# Fitting a helical minibinder to a PIN family toxin

An exposed hydrophobic patch with a charged rim poses a chemical problem: a binder has to shield greasy side chains from water without stranding the polar groups beside them. The target here, the PIN family toxin component of a toxin-antitoxin system from an Omnitrophica bacterium, presented such a surface across its helices and an adjoining strand.

Target sequence: MKIILDTNVLVSGIFFRSGPPGKIVIAFIEDKIELIITPNILTEYIDVIKRLQHNFPDVNIDQFLNKLLRYSNIHIPNELPFPICRDPKDDKFIACAITSKTKIIVSGDKDLIDISGYHRIEVLKPTQFVSRYLN

Starting binder, 67 residues: QRPLTRAERERRESEVALANFRKAIRSRPFTEAATEHMELLARIIAEFVPATPEVRQAIDDELAELQ

Structure prediction before any mutation:
């Protein structure tokens, strides 16, 4: 199953493993889901993870980043012809979905949720994704 | 099957990361914007995959095909 994670869901799952984001990250580690990324999404992941790691020194992020580089499905994206999201920094997730023909983005971000249905892309909250696909 | 040594495992893991990098590059759209994304990916790979001569050459070869 192919999905795209917004940065906050991924980061929450790495650092706070007890909730729905944690279940999604564990599912990736266990090869139950395939994460779809682009280089600019991966850059954002790395930047945010490195900033937050100082607050969580006991979390081993190196093992997780190495798994992303080996086993994520990396696409070089086409640019969107026009801004889609209210916050243009979120457009990279839409571009990723369109380029990779991935239909599921997991996000709690209202700006991404508001575009659900665009190009048949479904934006699910982490709780919705876990309930529907990871029981 | 026999267990890999630590060195053999690390080499295998680097080869998997490079294969993933090559797959992404070779399936790219043929746009000028794609060049920026490929350079980002090459930089990430160079930072997080061990910098052996083989890794460095593989990155250089793929980037040279962009020019």
């Amino acid at each position: 199953m192919k999905i795209i994670l917004d940065t906050n869901v991924l980061v929450s799952g790495i650092f706070f493993r007890s909730g729905p984001p944690g279940k999604i990250v564990i599912a990736f580690i266990e090869d139950k889901i395939e994460l779809i990324i682009t280089p600019n999404i991966l850059t954002e992941y790395i930047d945010v993870i490195k900033r937050l790691q100082h607050n969580f020194p006991d979390v081993n992020i190196d093992q997780f980043l190495n798994k992303l580089l080996r086993y994520s499905n990396i696409h070089i994206p086409n640019e969107l012809p026009f801004p889609i999201c209210r916050d243009p920094k979120d457009d990279k997730f839409i571009a990723c979905a369109i380029t990779s023909k991935t239909k599921i983005i997991v996000s709690g971000d209202k700006d991404l949720i508001d575009i659900s249905g665009y190009h048949r892309i479904e934006v699910l909250k982490p709780t919705q994704f876990v309930s529907r696909y990871l029981n | 099957q026999r267990p890999l040594t630590r060195a053999e495992r690390e080499r295998r893991e680097s080869e998997v990361a490079l294969a993933n990098f090559r797959k992404a590059i070779r399936s790219r759209p043929f746009t000028e914007a794609a060049t920026e994304h490929m350079e980002l990916l090459a930089r990430i790979i160079a930072e997080f995959v061990p910098a052996t001569p083989e890794v460095r050459q593989a990155i250089d070869d793929e980037l040279a095909e962009l020019q």

The binder met the target with its first two helices and the loop between them. A script chose the mutations, making each variant from the current lead, the best design up to that point. All structures and binding changes were predicted by computer, not measured in the lab.

## 1. N20Q and R28H

In the binder's first helix, Asn20 hydrogen-bonded to the target backbone at Leu69 and Ser72 and lay against Ile74. Arg28, in the binder's loop, rested on target Ile76.

The variant ranked far worse than the start. Both new residues kept those contacts, but others with target Arg70, Ile74 and Ile76 disappeared. The longer glutamine may have nudged the helix away, though either mutation could be responsible.

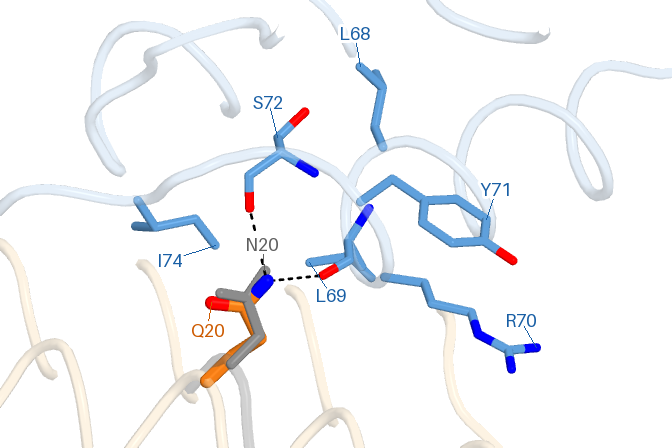
N20Q beside target Leu69, Ser72 and Ile74, with the old side chain gray, the new one orange and target residues blue. These views use one predicted model apiece and draw its polar contacts as dashes; some don't hold up in repeat predictions, and the text doesn't count them.

## 2. E13F and H37A

Binder Glu13, in the first helix, formed a salt bridge with target Arg70. His37, in the second, nestled among target Pro39, Asn40, Ile76 and Pro77.

The result was a large predicted loss. Phe13 touched target Asn66, Leu69 and Arg70 but offered no charge, while Ala37 reached only Pro39. The new aromatic contacts apparently could not make up for what was removed.

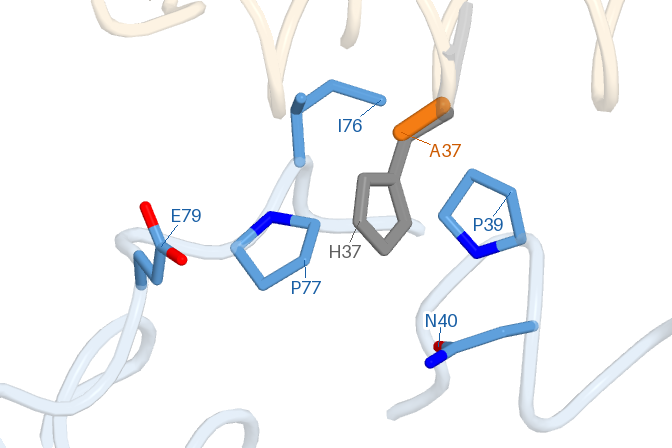
H37A among target Pro39, Asn40, Ile76 and Pro77.

## 3. A34G and H37D

Both mutations fell in the binder's second helix, where Ala34 grazed target Ile76 and His37 lay between target Pro39 and Pro77.

The predicted effect was strongly negative, and the binder could not be placed reliably. Glycine tends to loosen helices and aspartate is costly to bury, so either could have contributed.

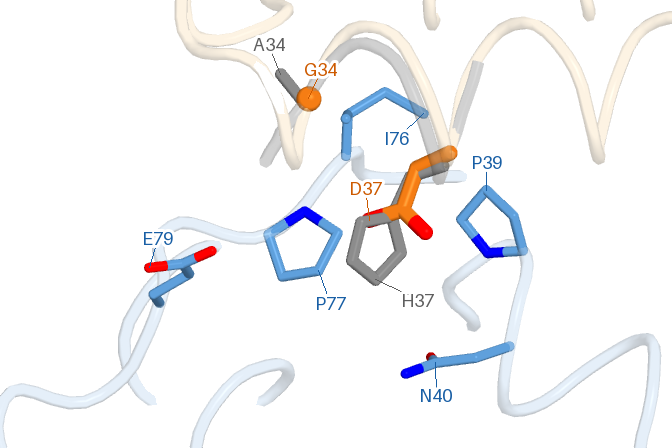
H37D and A34G near target Pro39, Asn40, Ile76 and Pro77.

## 4. L41I

Binder Leu41, in the second helix, pressed against target Pro39 and Ile74. Isoleucine has the same atoms but branches closer to the backbone.

This variant was predicted to bind far more weakly. Ile41 kept Pro39 but lost Ile74, and binder Pro29 left target Asn78. The position seemed to need leucine's shape as well as its hydrophobicity.

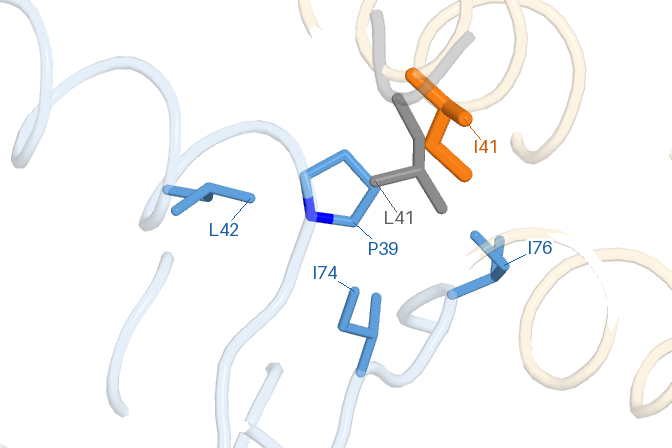
L41I with target Pro39, Leu42, Ile74 and Ile76.

## 5. L40V and F48E

In the binder's second helix, Leu40 touched target Pro39 and Asn40, while Phe48 covered target Ile46, Leu65 and Leu69.

The pair ranked far worse and gave no trustworthy binding geometry. A carboxylate on that hydrophobic patch was a plausible cause, although the valine's share could not be separated.

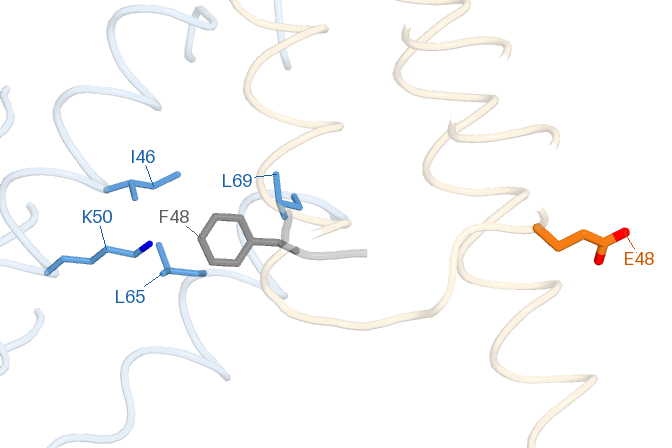
F48E, overlaid on the earlier design's pose, near target Ile46, Lys50, Leu65 and Leu69.

## 6. H37V

Here binder His37, the neighbor of target Pro39, Asn40, Ile76 and Pro77, changed alone.

A large predicted loss followed, with the binder's placement uncertain. Like alanine and aspartate, valine lacks a flat ring and was probably too short to span this part of the target.

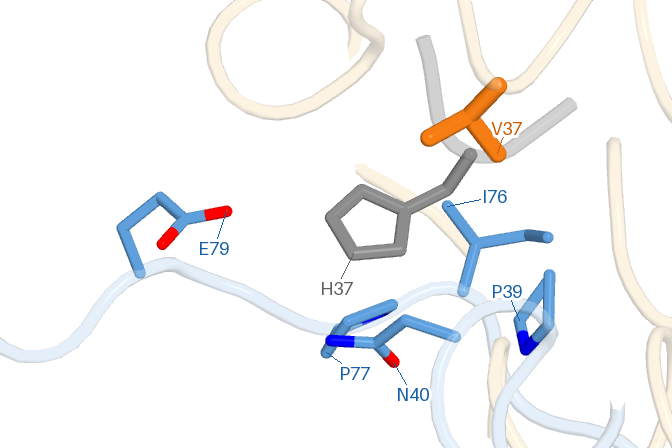
H37V, overlaid on the earlier design's pose, among target Pro39, Asn40, Ile76 and Pro77.

## 7. P29I and L41K

Pro29, in the binder's loop, sat against target Ile76 and Asn78. Binder Leu41 bridged target Pro39 and Ile74.

The variant ranked far worse, leaving the start as the current lead. No dependable complex emerged. Lysine would have brought charge into a nonpolar contact, and removing proline may have reshaped the loop.

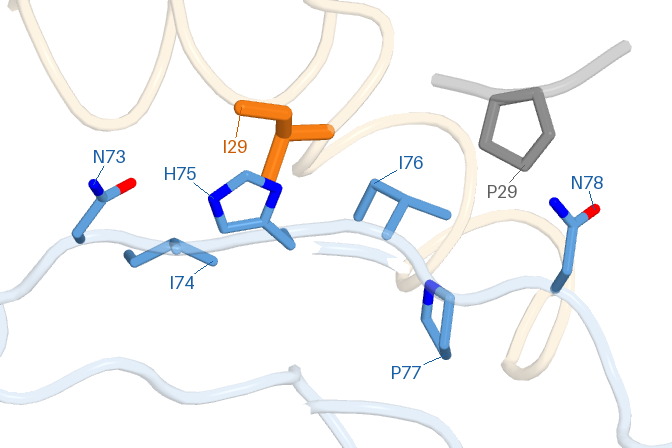
P29I, overlaid on the earlier design's pose, beside target Asn73 through Asn78.

## 8. V16E and K23R

Along the binder's first helix, Val16 leaned on target Arg70, and Lys23 only brushed target Asn73.

The predicted effect was positive, and this variant became the current lead. Glu16 kept the contact with Arg70 and added a salt bridge, while Arg23 found no consistent partner. The new charge pair was the likelier explanation, though neither mutation was tested alone.

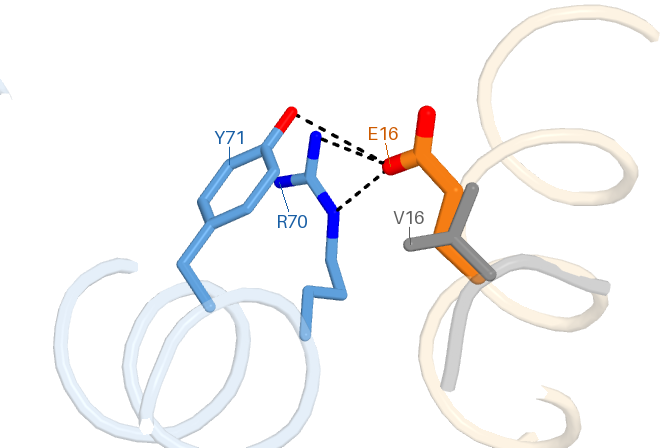
V16E next to target Arg70 and Tyr71.

## 9. A24L and I44S

Binder Ala24, in the first helix, fitted against target Ile74. Ile44, in the second, met target Leu42 and Ile46.

Binding was predicted to be much weaker than for the current lead, with no reliable pose. Leucine may have crowded the target strand, or serine may have left hydrophobic surface uncovered.

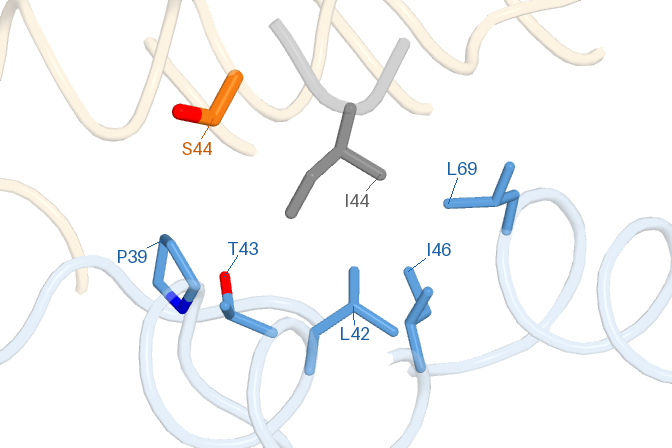
I44S, overlaid on the earlier design's pose, near target Leu42, Ile46 and Leu69.

## 10. F48I

In the current lead, binder Phe48 reached target Ile46, Lys50, Leu65 and Leu69.

Replacing it brought a large predicted loss and left the binding geometry unresolved. Isoleucine is also hydrophobic, so the ring's breadth and reach probably mattered.

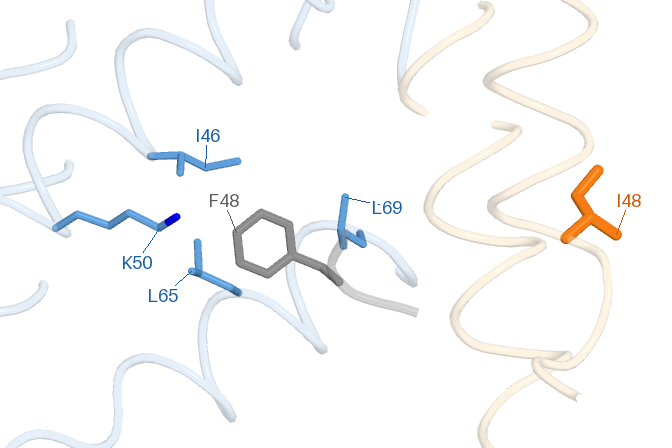
F48I, overlaid on the earlier design's pose, with target Ile46, Lys50, Leu65 and Leu69.

## 11. L40S

Binder Leu40, lying against target Pro39 and Asn40, gave way to a small polar residue.

This variant was predicted to bind more tightly and became the current lead. Ser40 only skimmed target Pro39 and Thr43. Elsewhere, binder Ala24 gained target Ile76, and binder Ile44 and Ile45 gained target Leu69, while binder Ala17 and Ala33 lost contacts. Removing bulk may have let the helices settle better onto the hydrophobic patch.

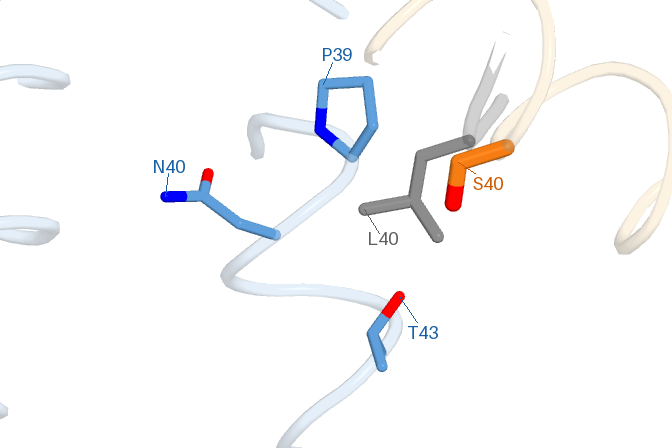
L40S beside target Pro39, Asn40 and Thr43.

## 12. L41P

Binder Leu41 still connected target Pro39 and Ile74 from within the second helix.

With proline there, the design ranked far worse and could not be positioned with confidence. Proline lacks the backbone hydrogen that a helix needs, so it probably distorted the helix as well as removing leucine's reach.

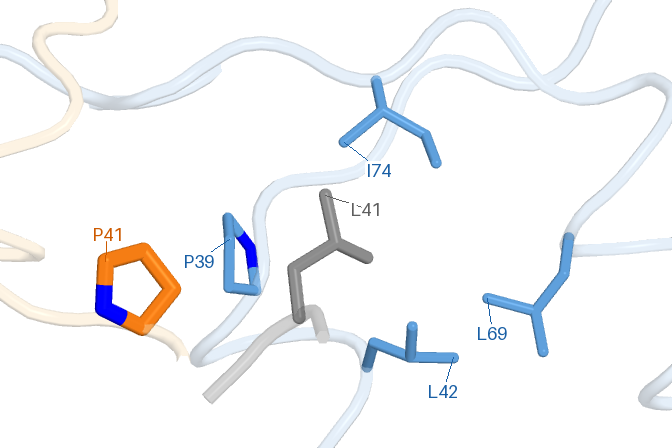
L41P, overlaid on the earlier design's pose, near target Pro39, Leu42, Leu69 and Ile74.

## 13. P29G

Binder Pro29, resting on target Ile76 and Asn78, was exchanged for the most flexible residue.

The predicted effect was strongly negative. Gly29 made no lasting target contact, and binder Ala24 and Phe48 lost contacts too. New hydrogen bonds to target Asn78 and Thr43 did not compensate. The proline ring likely both shaped the loop and supplied contact surface.

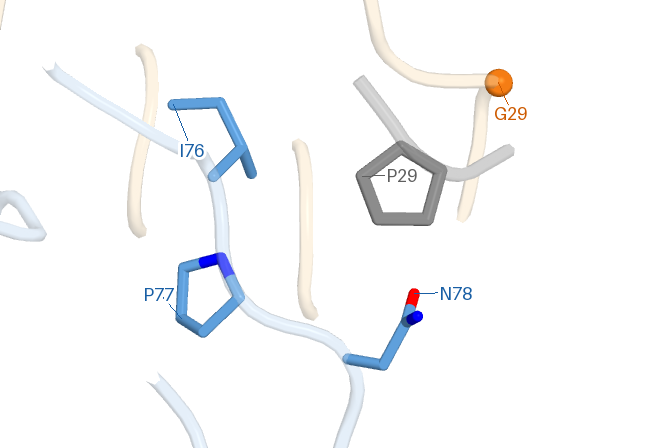
P29G beside target Ile76, Pro77 and Asn78.

## 14. P29F

The same binder proline, against target Ile76 and Asn78, next became a large aromatic residue.

This too ranked far worse. Phe29 failed to engage the target steadily, and the same Ala24 and Phe48 contacts vanished, despite new polar links to target Arg70 and Tyr71. Similar losses with small and large replacements suggested that proline's geometry counted more than size.

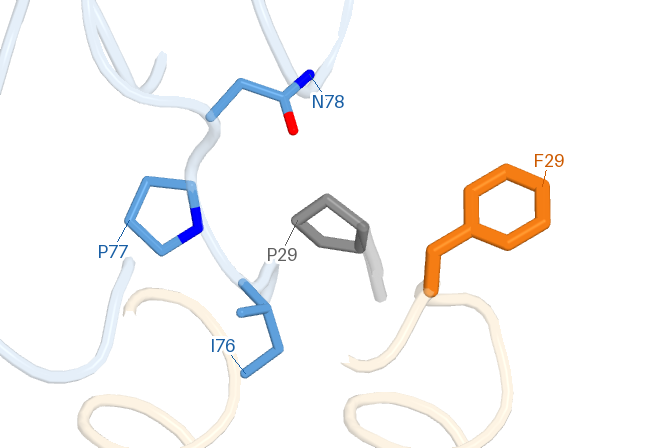
P29F beside target Ile76, Pro77 and Asn78.

## 15. E47F and F48I

Near the end of the binder's second helix, Glu47 formed a salt bridge with target Lys50. Phe48 touched target Ile46, Asp62 and Leu65, and its backbone hydrogen-bonded to Asn66.

The variant was predicted to bind more weakly. Phe47 lay against Lys50 without pairing charges, and Ile48 reached only target Leu65 and Leu69. The loss was milder than for F48I alone, but the current lead had since changed, so Phe47 could not be credited.

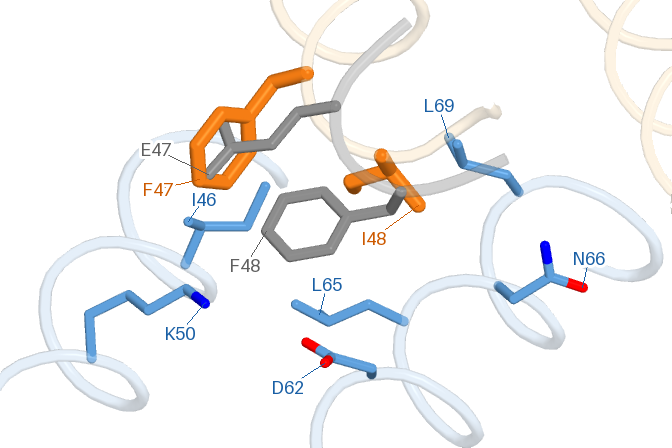
F48I and E47F with target Ile46, Lys50, Leu65 and Leu69.

## 16. A34F and V49T

Binder Ala34 made only glancing contact with target Ile76. Val49, just beyond the second helix, touched target Leu69.

Together the mutations gave a large predicted loss. Phe34 engaged Ile76 and Thr49 kept Leu69, but binder Arg28 and Pro29 lost target Ile76 and Asn78, respectively. The ring may have displaced the loop, or threonine's hydroxyl may have suited its greasy neighbor poorly.

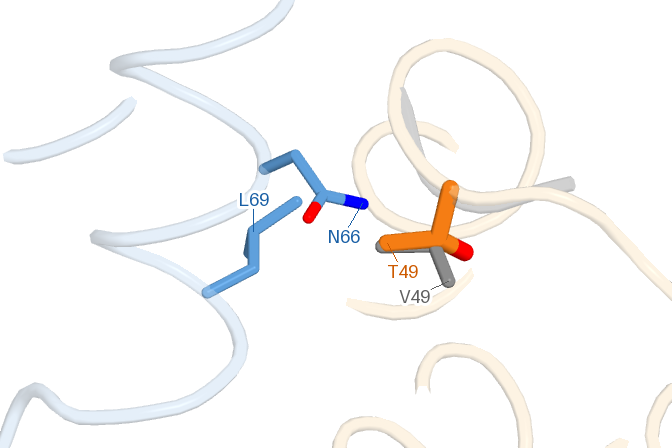
V49T near target Asn66 and Leu69.

## 17. R23P and V49A

Binder Arg23, in the first helix, lightly touched target Ser72, while binder Val49 sat on target Leu69.

The variant ranked far worse. Neither new residue held a target contact, and despite gains around target Leu69 and Arg70, binder Asn20 and Ala24 left target Ile74 and Arg28 left Ile76. Proline may have bent the helix away from the strand, although the smaller alanine could also have contributed.

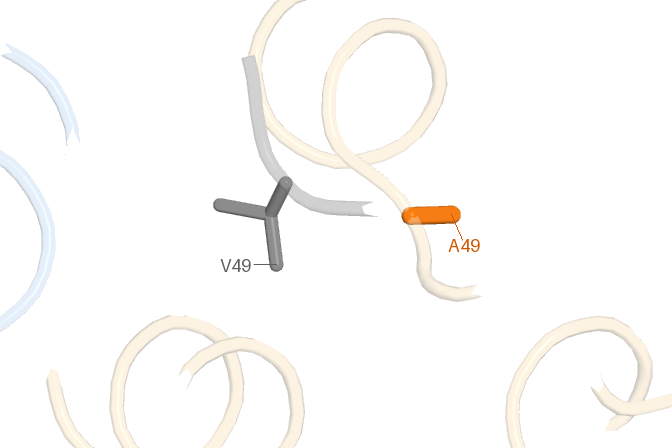
V49A, with the old binder overlaid on the new pose and no target residue close enough to draw.

## 18. I25A and A51L

Neither Ile25, in the binder's first helix, nor Ala51, in the loop after its second, consistently touched the target.

The result was a predicted gain, and both mutations were kept. The new residues made no steady target contact either, and binder Ile45 lost target Leu69. The contacts did not explain this improvement.

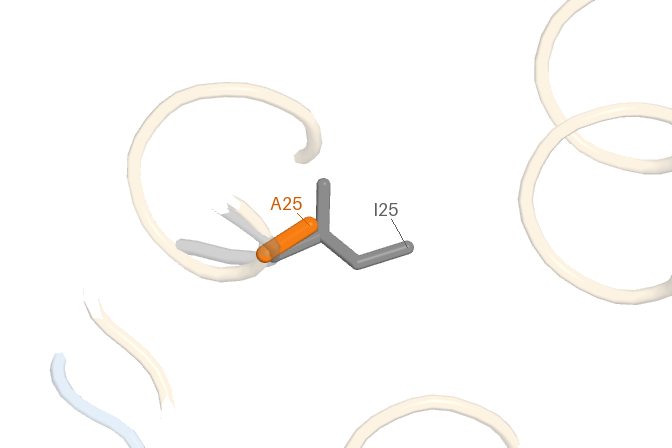
I25A, with no target residue close enough to draw.

## What this target wants from a binder

Variant 18 was the best overall. It carried V16E, K23R, I25A, L40S and A51L, ranked far better than the start, and had a confidently predicted interface.

Final sequence: QRPLTRAERERRESEEALANFRRAARSRPFTEAATEHMESLARIIAEFVPLTPEVRQAIDDELAELQ

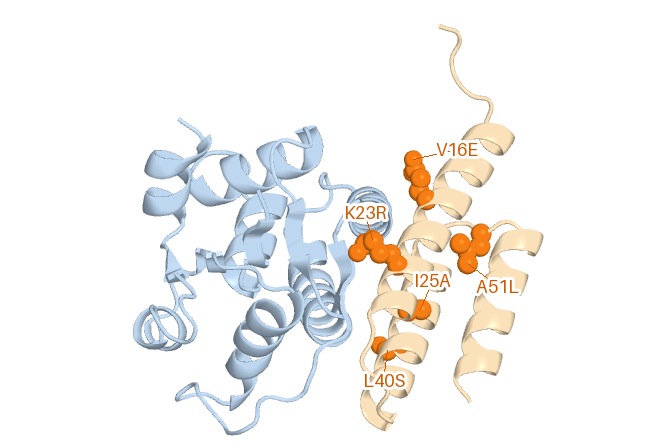
The final complex, with the target pale blue, the binder pale orange and side chains that differ from the start as orange spheres.

The predictions favored closely fitted side chains along the binder's second helix: a histidine ring at 37 between target Pro39 and Pro77, leucine at 41 reaching target Ile74, and a broad aromatic at 48 over target Ile46, Leu65 and Leu69. In the loop, they favored proline at 29 against target Ile76 and Asn78. Single mutations supported each of these choices.

Evidence for binder Asn20 bonding to the target backbone, a small Ala24, and hydrophobic Ile44 and Val49 was less direct, coming from paired mutations. The same caution applied to the acidic Glu16 and Glu47 opposite target Arg70 and Lys50, and to Arg23, which hydrogen-bonded to target Ser72 and Asn73 in the final model. At binder position 40, a small serine was preferred to leucine.

The predictions disfavored variants that put charge on the hydrophobic patch, placed proline inside a helix or removed it from position 29. Even swapping Leu41 or Phe48 for isoleucine carried a large predicted cost, suggesting that a side chain here needed to match the target's shape as well as its chemistry.